# A nanobody meets a Kocuria protein, substitution by substitution

The target was a pyridoxamine 5'-phosphate oxidase family protein from Kocuria.

Target sequence: MTDQNPEPAAVLAAFVQRHPGGVLATHPAEGDFPEAAWVNLAVTGSGTIVFATDRRARKALNIGSRPEVSLVVVSGQGQEIQMEALARVLGGSEAEHAADALAIAHGESAEDPAYLCVVGLEPRWMRWVDVETSPPVMEENDL

Starting nanobody, numbered sequentially along the chain: DVQLQASGGGSVQAGGSLRLSCVASQNLFDLPVMGWYRQVPGSQRERVALIEDDKTAYAGSVEGRFTISRDNAKNSIYLQMNNLKPEDSAVYYCRADGDDIYWGQGTQVTVSS

Computed backbone of the complex, before any changes:
């Protein structure tokens, strides 16, 4: 973190930019178990965290059924952000901004273009964890 | 409203080079992501190259041959196209991501074998 009093949303966005992937958990549209999957992440110019998926994938169907999701992003070096967010399928220019951000972060999508959708995350809560500090840090913020 | 003016298209033999330019009507600070797309008749526009600050992305078909660059002082981006192939023939469009998505007109590139 580079600022003495950074806004939590800015901390989240910067961390995702440095570590552009994480585990997304969604409510099952069918069945009983929480469902988790890796997603490649990007941050748009407006600060929105986004990922792309096939609209037929389980995570997309789950989000369509219920938009409450959680996400874990890790540095691999003892830092972690946990967050709760509302997921929203993006359209129009918002989806185009997100697709560009994802292309810059990860290159061309492997998904079939006919079924590609882009999802934006609206954070509602986050926890910052750093186990490499002394003492270790754990901070929570409503968003 | 943002206006984008693309230029630099033309005809060239395979293996040749062209440099496209795109001038924006406003400061590029407000247009963080810019790029080039191309379209052949009957197909959708395809992404060719994007630039955001010092980060770039390229279509696989042009990587290593095309270079996008940005000059904030001139409110411009450029596409240096080397080792052109007939399949690169298309109308090339400049695009900018600001508060909305903005498109330039087109500049024709024709590569003859």

Every structure and binding effect here came from computation, not from experiment.

## 1. Binder positions 58 and 95

We began with Y58→G + R95→F. In CDR2, Y58 only grazed target E108, while R95 in CDR3 formed salt bridges with target E96 and D100.

The variant was far less likely to bind, by the model, and found no reliable placement. Phenylalanine cannot pair with acids, a plausible cause, though glycine may also have loosened CDR2.

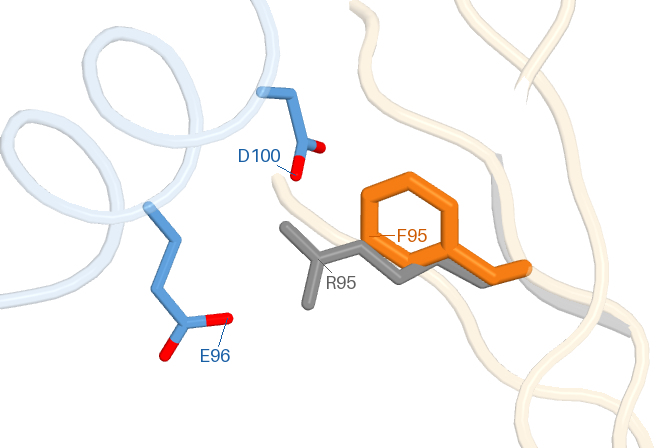
R95→F laid onto the earlier pose near target E96 and D100, with the old side chain gray, the new one orange and target residues blue. In every panel, a dashed line is a polar contact in that particular model; the discussion ignores those that don't recur across predictions.

## 2. Binder positions 97, 99 and 100

Next came D97→P + D99→S + D100→L, all in CDR3. Binder D97 rested on target H97, close to the like charge of target D100. The other two aspartates brushed H97, and binder D100 also brushed target S93.

This design came out far behind in the prediction, with no trustworthy pose. Proline may have distorted the loop, but the three effects could not be separated.

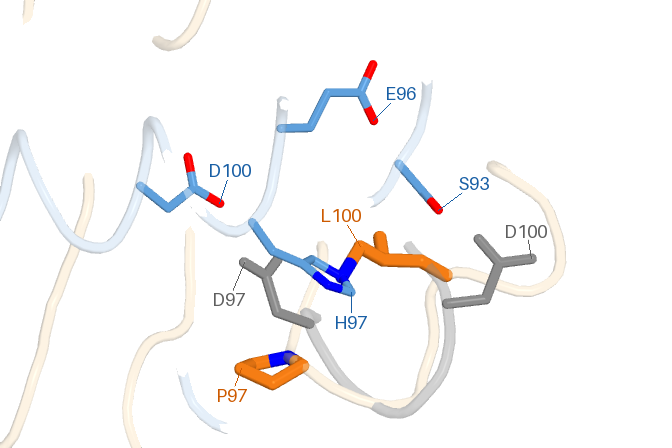
Binder D97→P + D100→L beside target S93, E96, H97 and D100.

## 3. Binder positions 59 and 97

This round combined A59→Y + D97→Q. A59 in CDR2 barely reached target E108, and D97 lay against target H97.

Predicted binding was far worse, and the model could not settle on a complex. Removing the charge at 97 was apparently not enough, or the bulky tyrosine did not fit.

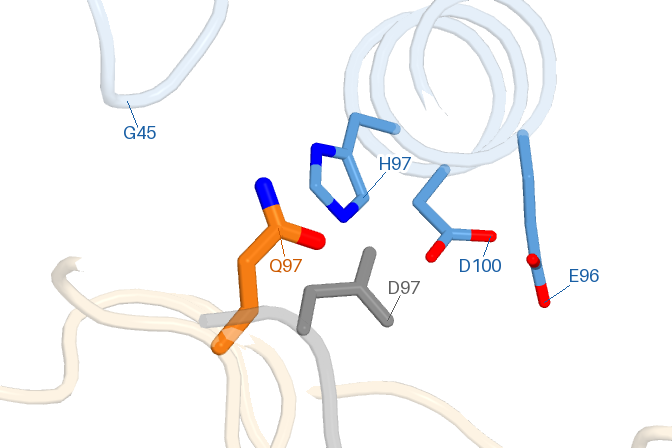
D97→Q near target G45, E96, H97 and D100.

## 4. Binder positions 32 and 52

Then we had P32→E + E52→L. P32 in CDR1 had no steady partner, and E52 in CDR2 leaned on target I104.

The pair was predicted to bind better and became the running best. E32 reached target G45, and L52 kept the I104 contact. Binder V33 picked up target D100, while binder A57 let go of I104. Leucine probably suits a greasy isoleucine better than a carboxylate does, though either substitution could have supplied the gain.

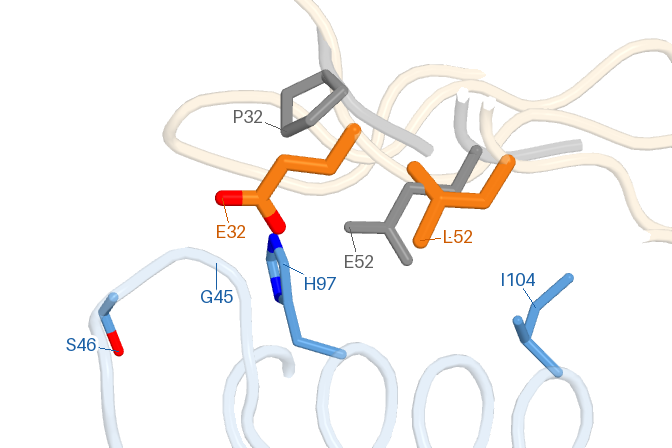
P32→E + E52→L with target G45, S46, H97 and I104.

## 5. Binder positions 33 and 34

In CDR1 came V33→S + M34→L. V33 sat against target D100 and I104, whereas M34 made no lasting target contact.

By the model, binding became far less likely, and no dependable pose emerged. Position 34 usually faces a nanobody's core, so leucine may have disturbed the loop's support, but this pairing could not assign blame.

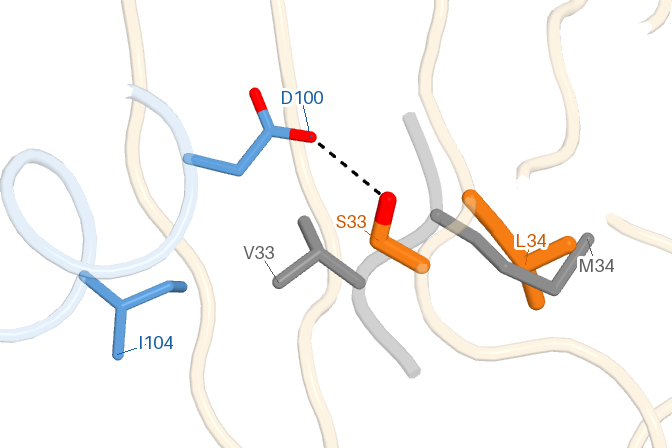
V33→S + M34→L near target D100 and I104.

## 6. Binder positions 33 and 100

The substitutions here were V33→T + D100→P. Valine touched target D100 and I104, and the binder's D100 skimmed target S93 and H97.

The variant fell behind in the prediction. T33 kept valine's contacts, P100 had no steady partner, and binder R95 added packing against target E96. Those small shifts hardly explained the loss, though proline may have strained CDR3.

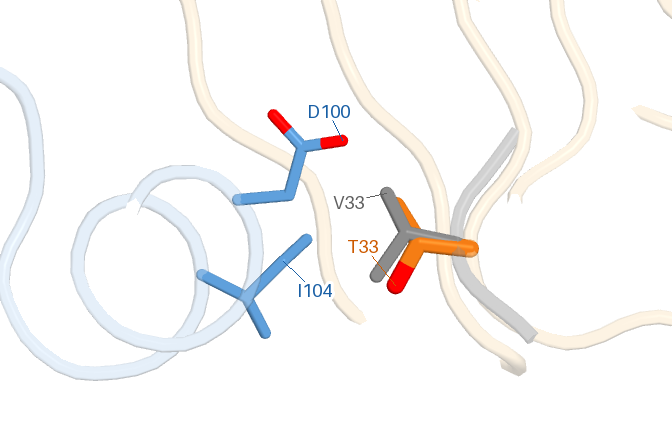
V33→T beside target D100 and I104.

## 7. Binder positions 33 and 97

Now consider V33→S + D97→L. V33 lay against target D100 and I104, and binder D97 touched target H97 near that same acid.

This design was more likely to bind, by the model, and took over as the running best. S33 hydrogen-bonded to target D100, and L97 nestled against target E96 and H97. Binder E32 gained packing and a hydrogen bond with H97, and binder A57 regained I104. Meanwhile, binder Y37 lost its hydrogen bond to D100, and binder I101 left H97.

The likely benefit was giving target D100 a hydroxyl partner while removing a repelling neighbor. Serine had also appeared in round 5, so its context evidently mattered.

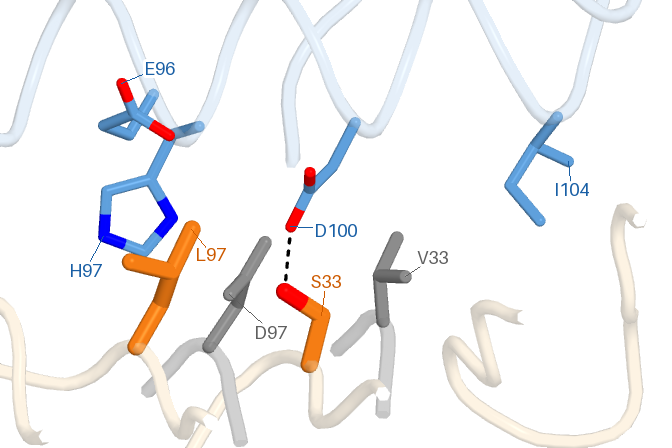
V33→S + D97→L among target E96, H97, D100 and I104.

## 8. Binder positions 95, 97 and 101

CDR3 received R95→W + L97→F + I101→T. R95 paired with target E96 and D100, L97 covered target E96 and H97, and I101 rested on target S93 and E96.

The result was predicted to bind far worse, with no credible placement. As in round 1, an aromatic ring had replaced arginine, which suggested the salt bridges mattered, although the other substitutions may have contributed.

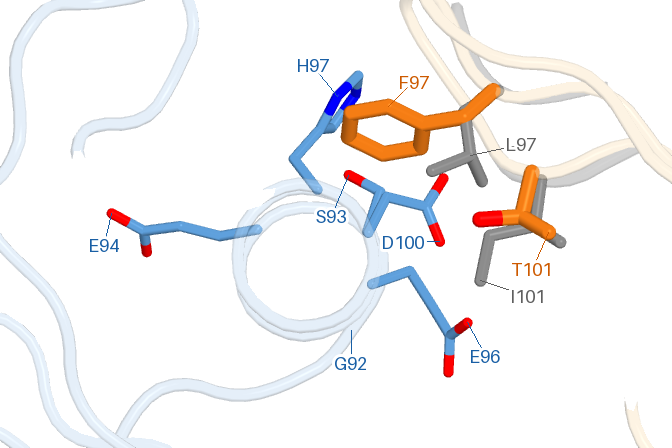
L97→F + I101→T laid onto the earlier pose, near target S93, E96, H97 and D100.

## 9. Binder positions 33 and 97

We turned to S33→H + L97→Y. Serine hydrogen-bonded to target D100, and leucine lay across target E96 and H97.

The prediction put this variant far behind and offered no firm pose. Both replacements brought rings, which may have crowded the target's helix.

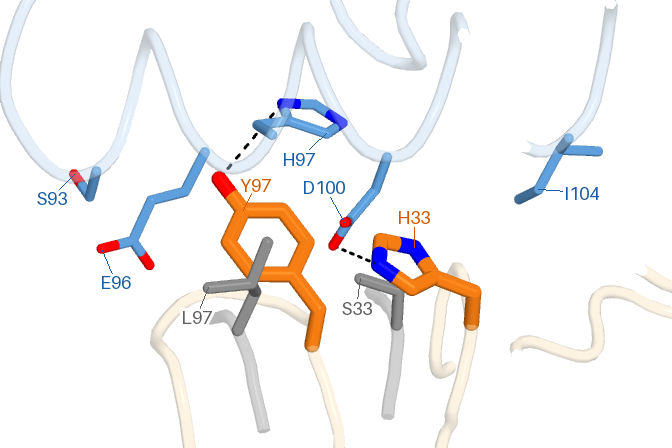
S33→H + L97→Y near target E96, H97, D100 and I104.

## 10. Binder positions 52 and 98

The next round was L52→Y + G98→T. L52 touched target I104, and G98 in CDR3 hydrogen-bonded to target H97 through its backbone.

Binding was predicted to be worse. Both contacts survived, and binder D99 even added a backbone hydrogen bond to target S93, so the contacts left the decline unexplained.

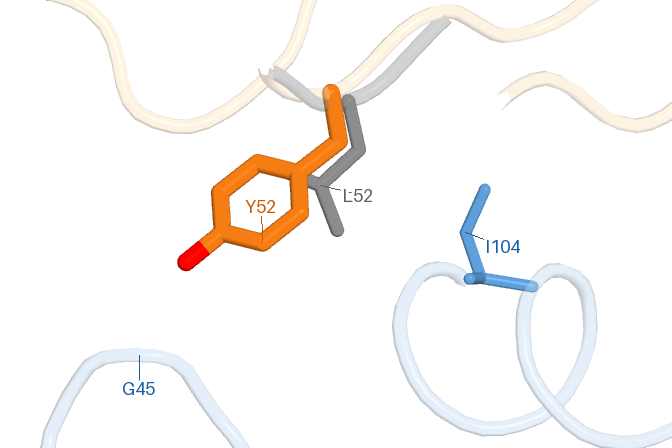
L52→Y with target G45 and I104.

## 11. Binder positions 33 and 50

Here we had S33→F + L50→N. S33 hydrogen-bonded to target D100, while L50 in CDR2 pressed against target D100 and I104.

The model judged the variant far less likely to bind and could not place it confidently. Phenylalanine offers bulk without a hydroxyl, and asparagine puts a polar group beside isoleucine. Either could have been costly.

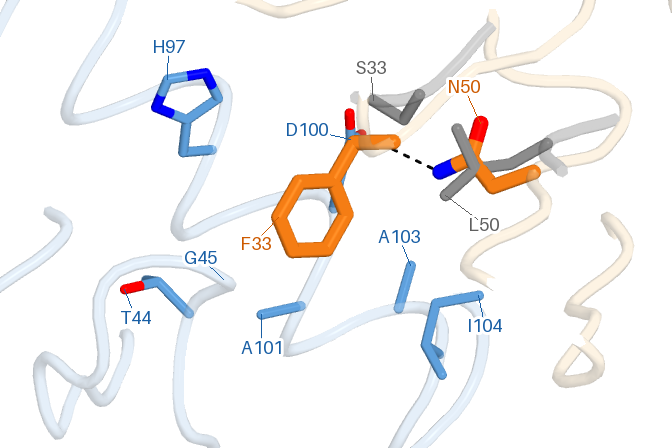
S33→F + L50→N near target H97, D100, A103 and I104.

## 12. Binder positions 33 and 52

This round paired S33→N + L52→Y, replacing the binder residues that met target D100 and I104, respectively.

It came out behind in the prediction. N33 kept the hydrogen bond but not the packing, and Y52 held I104 while hydrogen-bonding to the backbone of target G45. Binder D99 gained a backbone bond to target S93, and binder E32 stopped packing against target H97. Tyrosine at 52 had now featured in two setbacks, hinting that leucine fitted better despite tyrosine's extra hydrogen bond.

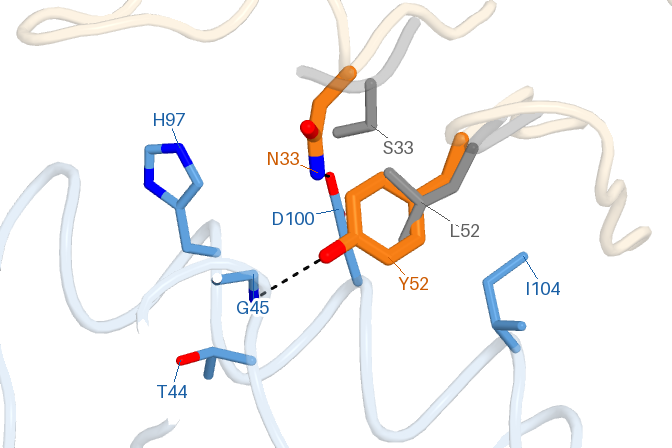
S33→N + L52→Y among target G45, H97, D100 and I104.

## 13. Binder positions 50, 95 and 101

Then came L50→N + R95→Y + I101→Q. L50 touched target D100 and I104, R95 bridged target E96 and D100, and I101 met target S93 and E96.

Far worse binding was predicted, without a convincing pose. Losing the positive charge along with two hydrophobic side chains probably removed too much of the grip.

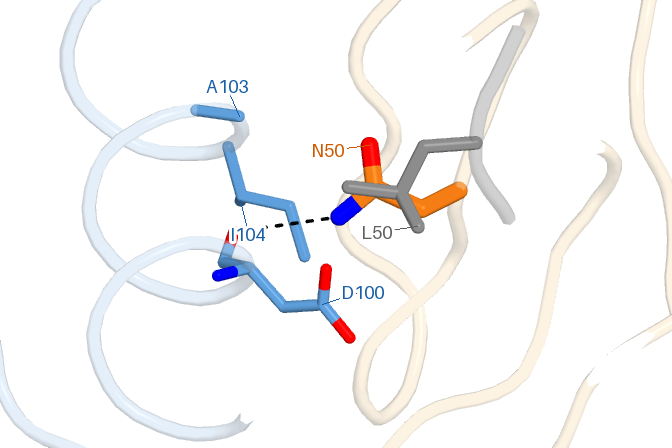
L50→N beside target D100, A103 and I104.

## 14. Binder positions 32 and 55

We moved to E32→W + K55→N. E32 packed against and hydrogen-bonded to target H97, and K55 in CDR2 lay along target I104.

This variant was less likely to bind, by the model. W32 spread over target T44, G45 and H97 but lacked the hydrogen bond, while N55 still reached I104. Broader packing perhaps could not replace the polar contact, though losing lysine near an acidic surface may also have hurt.

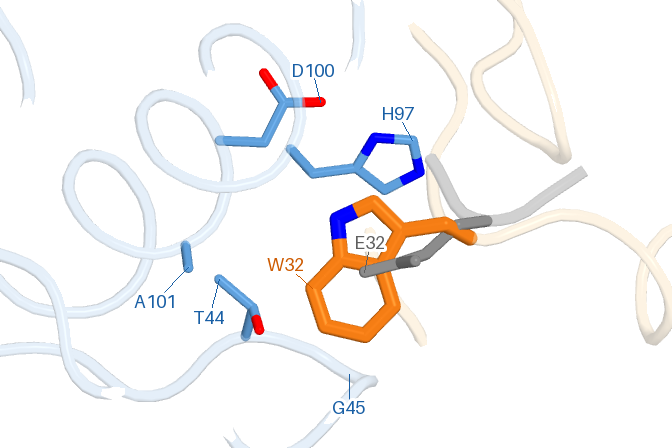
E32→W near target T44, G45 and H97.

## 15. Binder positions 29, 31 and 53

This round brought F29→D + L31→F + D53→G, two substitutions in CDR1 and one in CDR2. None of the old residues touched the target steadily.

The design came out ahead in the prediction and became the running best. The new residues made no steady contacts either, but binder L52 now reached target D100. The loops may have settled differently, although the contacts offered little explanation.

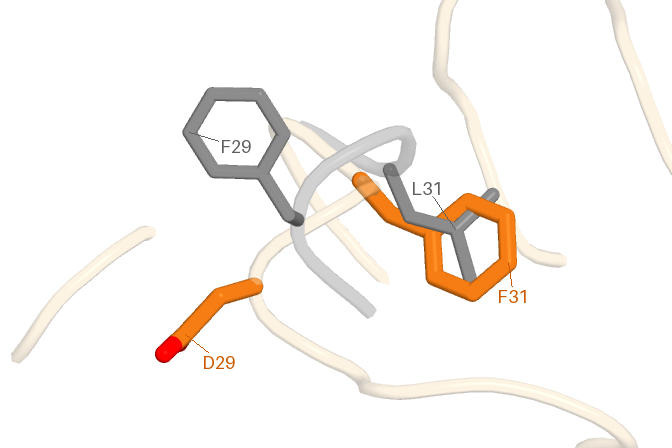
F29→D + L31→F, with no target residue close enough to draw.

## What the predictions favored

The best design overall came from round 15 and carried F29→D + L31→F + P32→E + V33→S + E52→L + D53→G + D97→L. It was predicted to bind far better than the start, with moderate confidence in its interface.

Final sequence: DVQLQASGGGSVQAGGSLRLSCVASQNLDDFESMGWYRQVPGSQRERVALILGDKTAYAGSVEGRFTISRDNAKNSIYLQMNNLKPEDSAVYYCRALGDDIYWGQGTQVTVSS

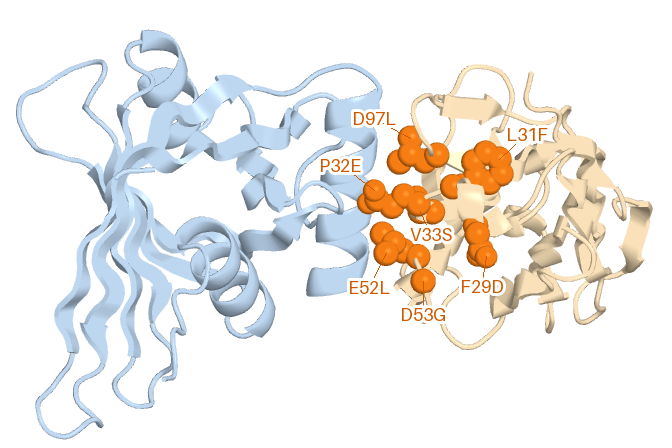
The final complex, with the target pale blue, the binder pale orange and side chains that differ from the start as orange spheres.

The predictions favored a binder that gripped the target's helix from S93 to I104. Its acids called for polar partners: binder R95 bridging target E96 and D100, and a small hydroxyl at binder 33 for D100. Binder E32 hydrogen-bonded to target H97 and the G45 backbone, while the backbones of binder G98 and G60 held target H97 and E108, respectively.

Around those bonds, the model favored aliphatic packing. Binder L50 and L52, helped by K55 and A57, covered target I104. Binder L97 lay on target E96 and H97, and binder I101 on target S93 and E96.

The predictions argued against aromatic rings at binder 32, 33, 52, 95 and 97, asparagine at 50, and proline in CDR3. Every substitution came with others, so these preferences remain inferences from combinations.